Designing a nanobody against a bacterial short subunit dehydrogenase

The target is a bacterial short subunit dehydrogenase, possibly just one domain of it. The site combines a helix face, mostly hydrophobic but with acidic side chains, with neighbouring strands and loops.

Target sequence: MNRLNEKVALVMGAGRGIGRATAKLFASEGAKVAVLSRTQTQIDAVVSEIAAAGGTAIGIRCDISEAEQILSAVDKVVTTWGAIDILVNNALDSSVVFSTVGLLPVSMTPC

Starting nanobody: QVQLQESGGGLVQPGGSLRLSCAASGTTSPLDNMGWYRQAPGKERELVASILRGVIILYAESVEGRFTISRDNVKNTLYLQMNSLKPEDTAMYYCRDFDTKSWGQGTQVTVSS

Structure prediction before any mutation:
Amino acid sequence: MNRLNEKVALVMGAGRGIGRATAKLFASEGAKVAVLSRTQTQIDAVVSEIAAAGGTAIGIRCDISEAEQILSAVDKVVTTWGAIDILVNNALDSSVVFSTVGLLPVSMTPC
Amino acid sequence: QVQLQESGGGLVQPGGSLRLSCAASGTTSPLDNMGWYRQAPGKERELVASILRGVIILYAESVEGRFTISRDNVKNTLYLQMNSLKPEDTAMYYCRDFDTKSWGQGTQVTVSS
Repeated sequence: MNRLNEKVALVMGAGRGIGRATAKLFASEGAKVAVLSRTQTQIDAVVSEIAAAGGTAIGIRCDISEAEQILSAVDKVVTTWGAIDILVNNALDSSVVFSTVGLLPVSMTPC
Repeated sequence: QVQLQESGGGLVQPGGSLRLSCAASGTTSPLDNMGWYRQAPGKERELVASILRGVIILYAESVEGRFTISRDNVKNTLYLQMNSLKPEDTAMYYCRDFDTKSWGQGTQVTVSS
């Protein structure tokens, strides 16, 4: 079922565990998924898995404790796909807390 | 070139509140990519709160639920409302514009009984 068709999702902590499973599930539901993690080899693996299943993903190395890296990642996703509809904060051991957490719809349209 | 000027710091008792302001000049930008940092003596400067692309709000875990970042694009001013202040919040507080990579000069916050 394509419950997220044409939605753009940014998934933090998506290189392993629950974040990886979330990224793969979102892509299987038709979302375009940005896979964020600190570890490039984990990112590459998740992106390859999504592509092999016929989904759409890009990988972005990002330390979410660094606000400027998050800004850079958001800018790249918006440049690539025009918006971010969903933001998932699944970063273990993070020293930074987002005001919006979970699978809430968040639309970010470039002006 | 943006110039940033912080104000509103001071001495406050534990449990008290302060509101910091960061006035931005030299730009017509709507303050979409801004942050507050702090630096205690002998420690590295650390992120306290930020607004990214005008809609993504981040807080350090140590201040979540107590601090609120906001902005007024008419006054070109970024705010940090600090409630339930603790001695460990004692630091020099700086605002930062992520687009220009500019820093303010800072405003001191001291929480002491």

Residues are numbered sequentially along each chain, not by an antibody scheme. All structures and binding effects here are computed, not measured. Each variant changes the current lead, meaning the best binder so far, and is compared with it.

Binder Asn33 rests against target Leu71, and binder Arg96 forms a salt bridge with target Glu68. How would you rate N33I/R96L for binding?

Prediction: Very harmful, most likely. No reliable binding position emerges. Losing the charge pair is a plausible cause, though the change at 33 may contribute.

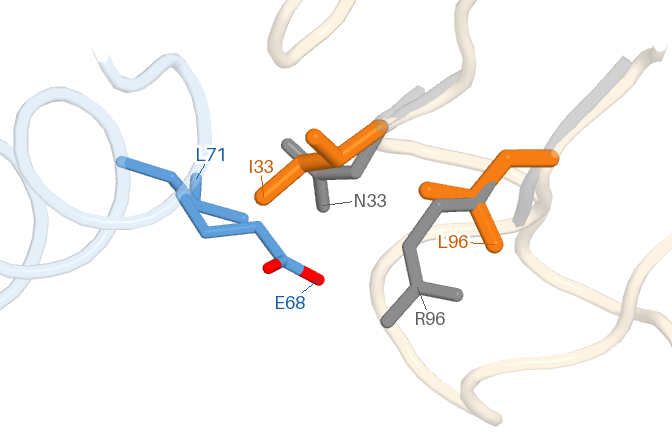
N33I/R96L laid onto the earlier pose near target Glu68 and Leu71, with old side chains gray, new ones orange and target residues blue. Only one of the repeated predictions is pictured each time, with dashes for its possible hydrogen bonds; the discussion ignores those that don't recur across predictions.

Binder Arg53 pairs with target Asp75 and lies along the helix, while binder Ile56 touches target Val74, Leu87 and Phe98. Would R53W/I56L make binding worse or better?

Prediction: Worse. The variant cannot be placed with confidence. Tryptophan cannot form the salt bridge, which may explain the decline.

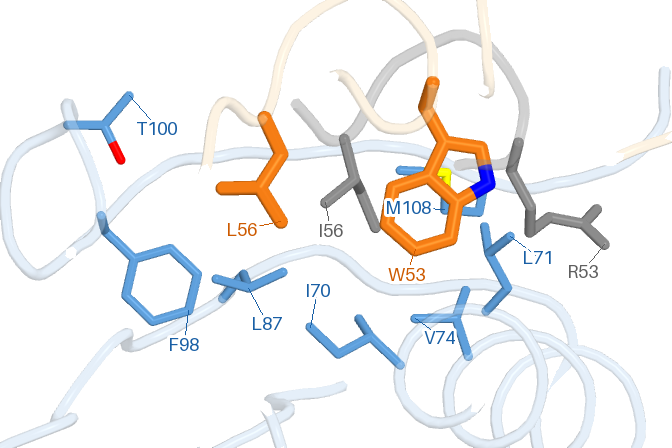
R53W/I56L near target Leu71, Val74, Leu87 and Phe98.

Binder Ile57 makes a backbone hydrogen bond with target Ser99. If R53I/I57K replaced it and the arginine facing target Asp75, would the complex be more or less stable?

Prediction: Much less stable. The geometry is uncertain, but again the target aspartate presumably loses its partner.

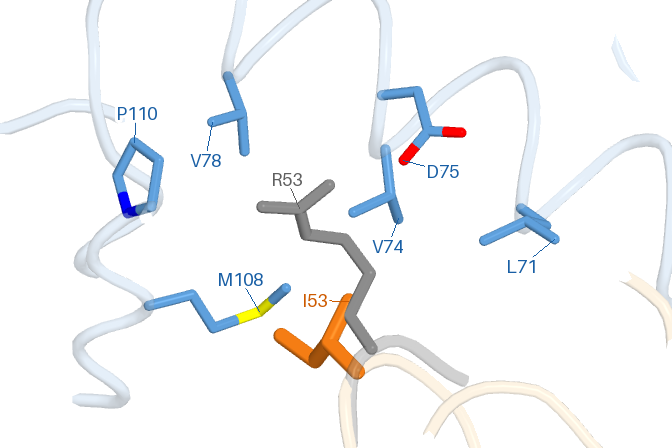
R53I laid onto the earlier pose near target Val74, Asp75 and Val78.

Binder Tyr59 bonds to the backbone of target Val97 and touches Ser99, while the binder's own Phe98 meets target Ala67 and Glu68. How would you rate Y59L/F98Y?

Prediction: Highly beneficial, most likely, and this becomes the current lead. Leu59 keeps the backbone bond but leaves target Ser99, and Tyr98 keeps the helix contacts. Binder Val55 gains a backbone bond to target Val101, so a smaller residue at 59 may let the binder's CDR2 segment settle along the target strand. Neither change is tested alone.

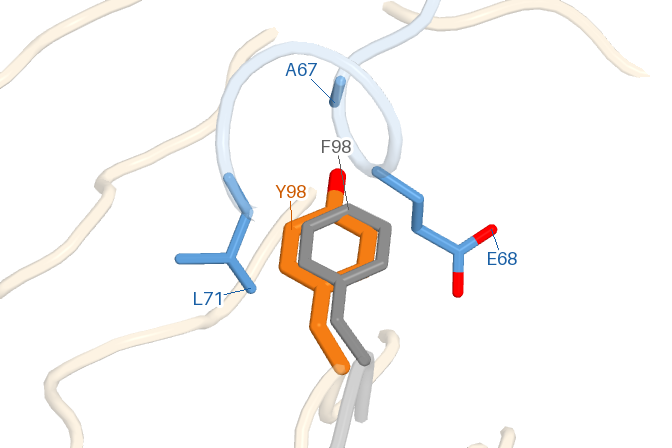
F98Y beside target Ala67, Glu68 and Leu71.

Binder Gly54 grazes target Val101, and binder Leu58 sits against target Ala67, Ile70 and Phe98. Would G54L/L58M weaken or strengthen binding?

Prediction: Neither, so the current lead stays. Leu54 still only grazes the target, while Met58 also reaches target Ser65. Contacts lost by binder Leu47 and Arg53 may offset that gain.

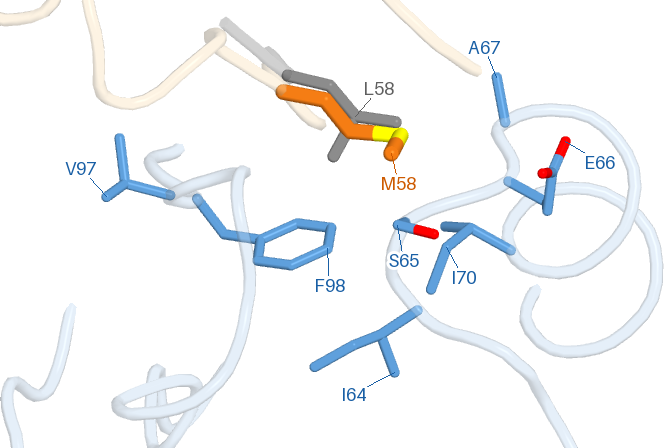
L58M among target Ser65, Ala67, Ile70 and Phe98.

Binder Leu52 touches target Ile70 and Leu71, and binder Leu59 bonds to target Val97. With L52M/L59F, would the complex be more or less stable?

Prediction: Much less stable. Met52 keeps the same partners. Phe59 touches target Ser99, as tyrosine did, and the backbone bond to target Val101 disappears, suggesting that a ring at 59 disturbs the strand pairing.

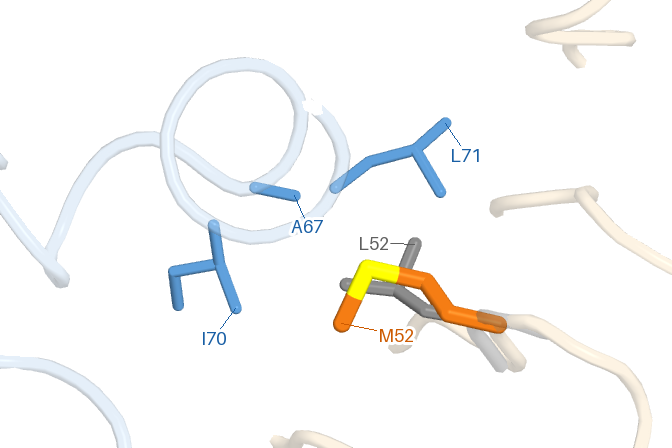
L52M beside target Ala67, Ile70 and Leu71.

Binder Ile56 now contacts target Val74, Leu87 and Val106, while binder Ile57 bonds to target Ser99 and touches Val101. How would you rate I56K/I57T?

Prediction: Very harmful, most likely. No dependable arrangement is found. Lysine at 56 would put a charge among hydrophobic side chains, which is probably costly.

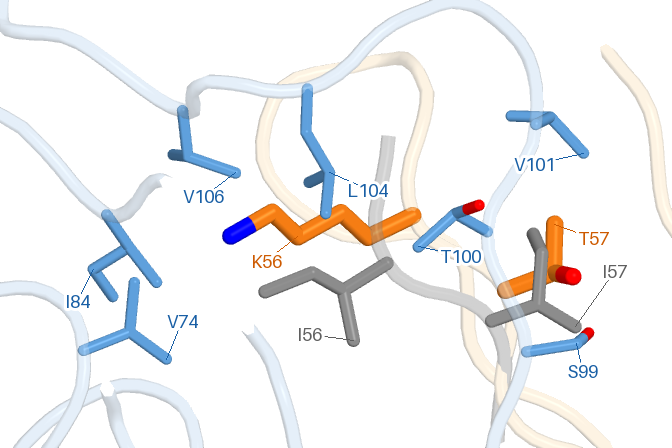
I56K/I57T laid onto the earlier pose near target Val74, Ser99 and Val101.

Binder Ile51 has no steady target contact, whereas Ile56 occupies that hydrophobic patch. Would I51F/I56V make binding worse or better?

Prediction: Far worse. With the placement unresolved, the reasons are tentative: valine may underfill the patch, or phenylalanine may crowd the nanobody's own fold.

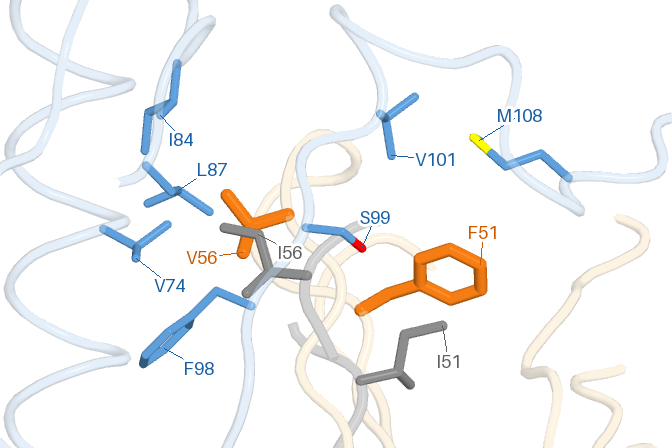
I51F/I56V with target Val74, Ile84, Leu87 and Phe98.

Binder Val55 bonds to the backbone of target Val101, and binder Tyr98 lies against target Ala67 and Glu68. Would V55I/Y98M leave the complex more or less stable?

Prediction: Much less stable. The binder finds no clear seat. Losing the flat ring against the helix may matter, although Ile55 could share the blame.

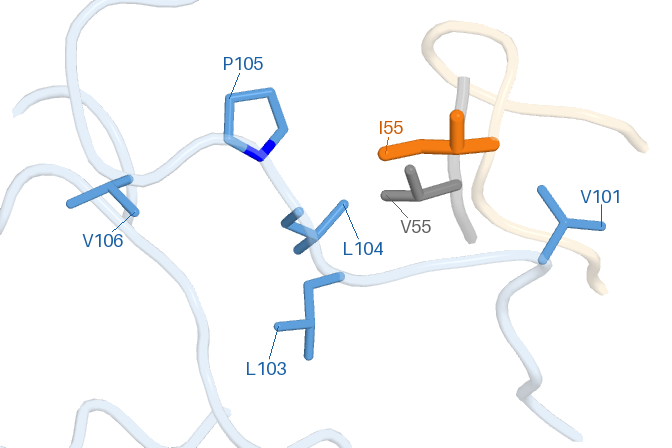
V55I near target Val101, Leu103 and Pro105.

Binder Asp32 makes no lasting contact. Binder Arg53 pairs with target Asp75 and bonds to the backbone of target Ser107. How would you rate D32N/R53W?

Prediction: Harmful, most likely. Asn32 remains unengaged. Trp53 covers target Leu71, Val74 and Pro105 but makes neither polar interaction, apparently a poor trade.

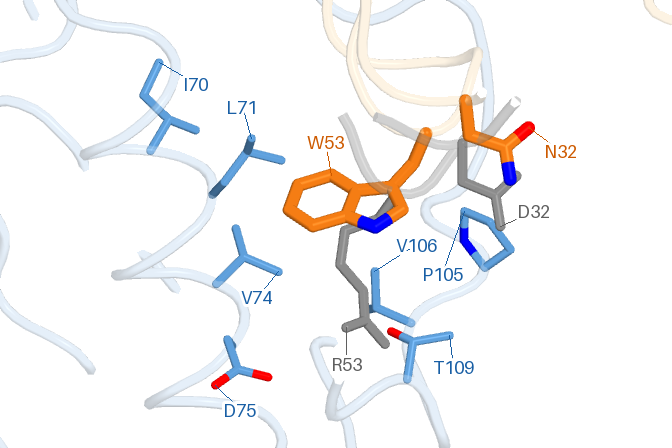
D32N/R53W with target Leu71, Val74, Asp75 and Pro105.

Binder Leu58 nestles among target Ala67, Ile70 and Phe98, and binder Leu59 bonds to target Val97. Would L58K/L59M weaken or strengthen binding?

Prediction: Weaken it greatly. No trustworthy structure results. Since methionine is tolerated at 58, burying lysine's charge seems a likelier problem than its length.

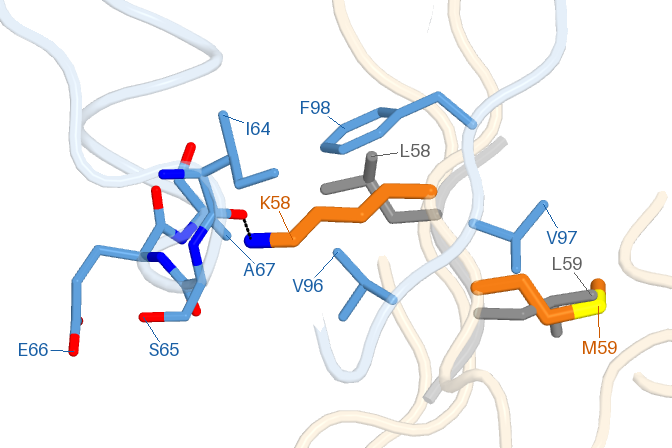
L58K/L59M near target Ala67, Val97 and Phe98.

Binder Leu52 meets target Ile70 and Leu71, next to where binder Leu58 meets target Ala67, Ile70 and Phe98. If L52F/L58M went in, would the complex be more or less stable?

Prediction: More stable, and both changes enter the current lead. Phe52 adds target Ala67, and Met58 adds target Ser65 and Val96. L58M appeared earlier in a neutral variant, so the ring may be what helps, or the two may fill this surface together.

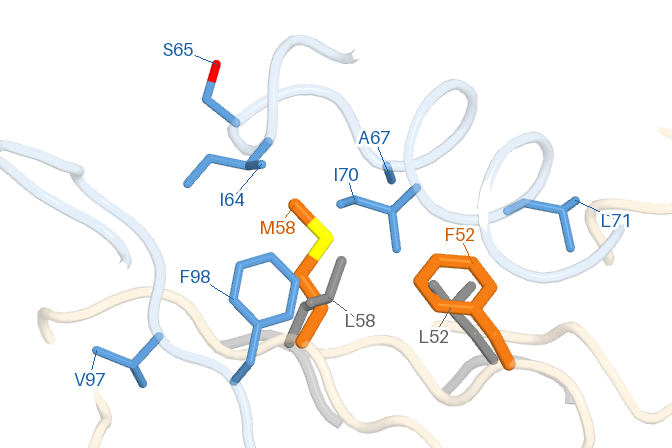
L52F/L58M against target Ser65, Ala67, Ile70, Leu71 and Phe98.

Binder Arg53 pairs with target Asp75, while binder Val55 bonds to target Val101 and touches Leu103. How would you rate R53Y/V55N?

Prediction: Neutral, most likely, and it is not kept. Tyr53 hydrogen-bonds to target Asp75 and lies on Val74 and Val78, while Asn55 preserves the backbone bond. A hydrogen bond can apparently stand in for the salt bridge.

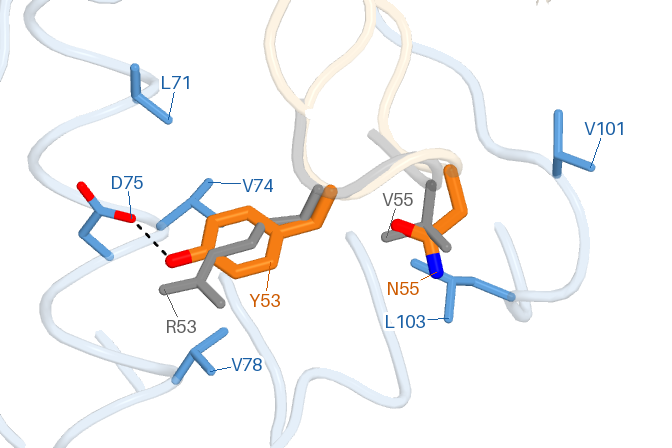
R53Y/V55N with target Val74, Asp75, Val101 and Leu103.

Binder Ile51 now brushes target Val101, and binder Leu59 both touches and bonds to target Val97. Would I51M/L59W make binding worse or better?

Prediction: Worse. Met51 has no steady contact, while Trp59 holds target Val97 and adds a hydrogen bond to Ser99. These contacts do not explain the decline.

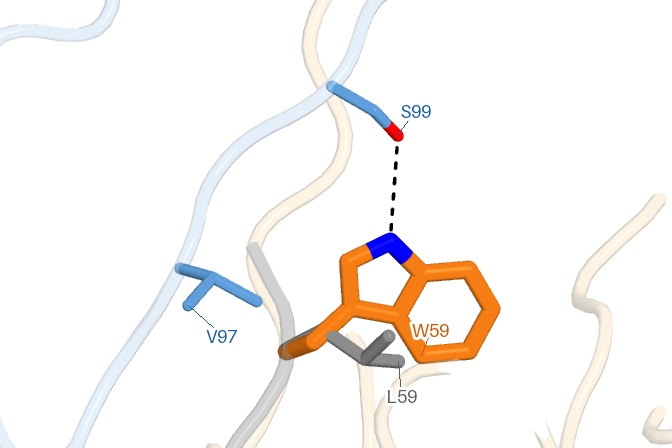
L59W beside target Val97 and Ser99.

Binder Arg53 and Leu59 still engage target Asp75 and Val97, respectively. With R53W/L59Y, would the complex be more or less stable?

Prediction: Much less stable. The binding position is unclear, but the result fits earlier setbacks involving tryptophan at 53 or a ring at 59.

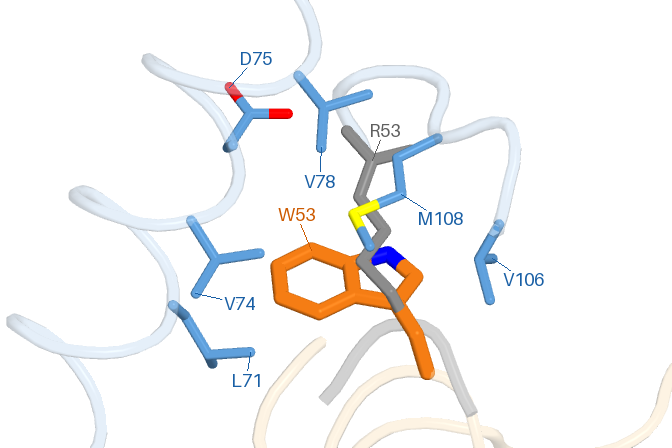
R53W near target Leu71, Val74, Asp75 and Val78.

Binder Ile57 bonds to target Ser99 and touches Val101, and binder Asp99 skims target Leu71. How would you rate I57V/D99G?

Prediction: Neutral, most likely, leaving the current lead unchanged. Val57 keeps the backbone bond but loses target Val101, and Gly99 makes no steady contact. The lost contacts seem to contribute little.

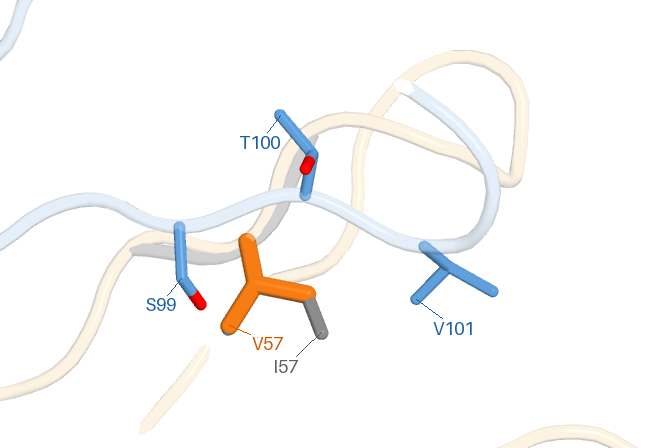
I57V beside target Ser99, Thr100 and Val101.

Binder Ser50 just reaches target Ala67, and binder Tyr98 covers target Ala67, Glu68 and Leu71. Would S50D/Y98R weaken or strengthen binding?

Prediction: Weaken it greatly. Neither new residue holds the target, the binder shifts, and its Phe52 leaves target Ala67 and Ile70. The new charges seem unable to replace the ring's packing, even with target Glu68 available.

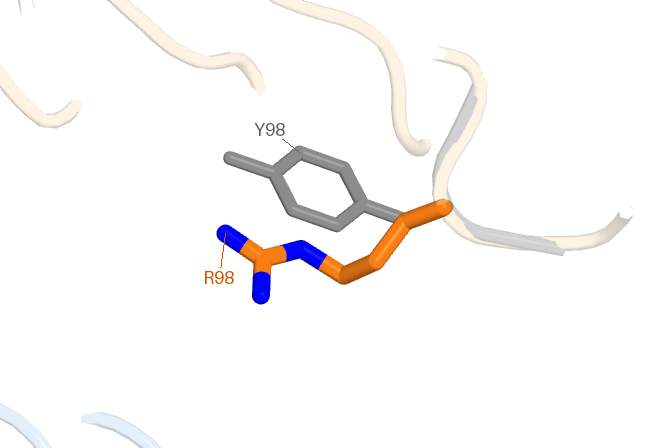
Y98R with the old binder laid onto the new pose and no target residue close enough to draw.

Binder Val55 bonds to target Val101 and touches Leu103, while binder Ile56 now only brushes its target neighbours, including Val74 and Ile84. Would V55W/I56M leave the complex more or less stable?

Prediction: More stable, and this becomes the current lead. Trp55 keeps the backbone bond and spreads over target Ile84, Thr100 and Pro105. Met56 reaches target Ile70, Val74, Leu87 and Phe98. Together they probably fill the hydrophobic surface more completely.

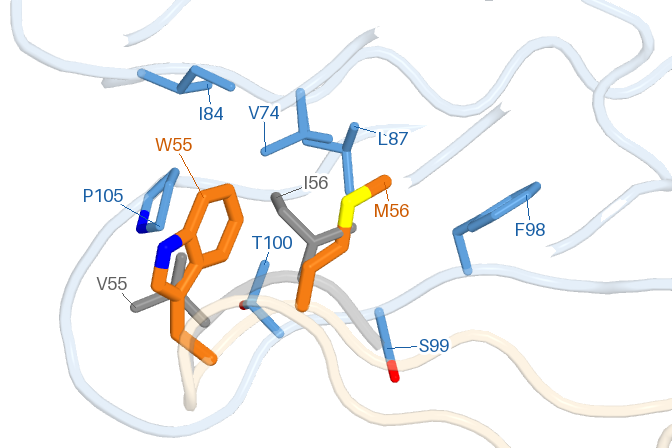
V55W/I56M among target Val74, Ile84, Leu87, Phe98 and Pro105.

The best design overall carries L52F/V55W/I56M/L58M/Y59L/F98Y and is predicted to bind far better than the start, with a confidently modelled interface.

Final sequence: QVQLQESGGGLVQPGGSLRLSCAASGTTSPLDNMGWYRQAPGKERELVASIFRGWMIMLAESVEGRFTISRDNVKNTLYLQMNSLKPEDTAMYYCRDYDTKSWGQGTQVTVSS

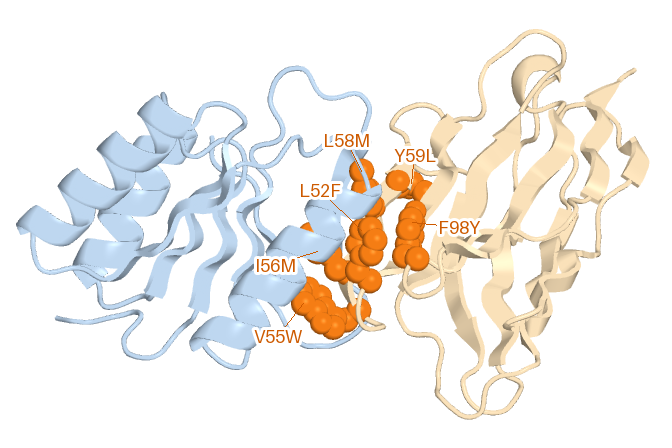
The final complex, with the target pale blue, the binder pale orange and side chains that differ from the start as orange spheres.

The predictions favor a binder whose backbone at 55, 57, 59 and 61 pairs with target Val101, Ser99, Val97 and Ser95, while hydrophobic side chains cover the helix and the surface beside it. The preferred set is phenylalanine at 52, tryptophan at 55, flexible methionines at 56 and 58, leucine at 59 and tyrosine at 98. They also favor partners for the target's acids: binder Arg96 for Glu68, and arginine or tyrosine at 53 for Asp75.

Because the changes come in pairs, lessons about single positions remain inferences. With that caution, the predictions argue against lysine at binder positions 56 to 58, a smaller residue at 56, aromatic rings at 59, tryptophan or isoleucine at 53, and removing the ring at 98.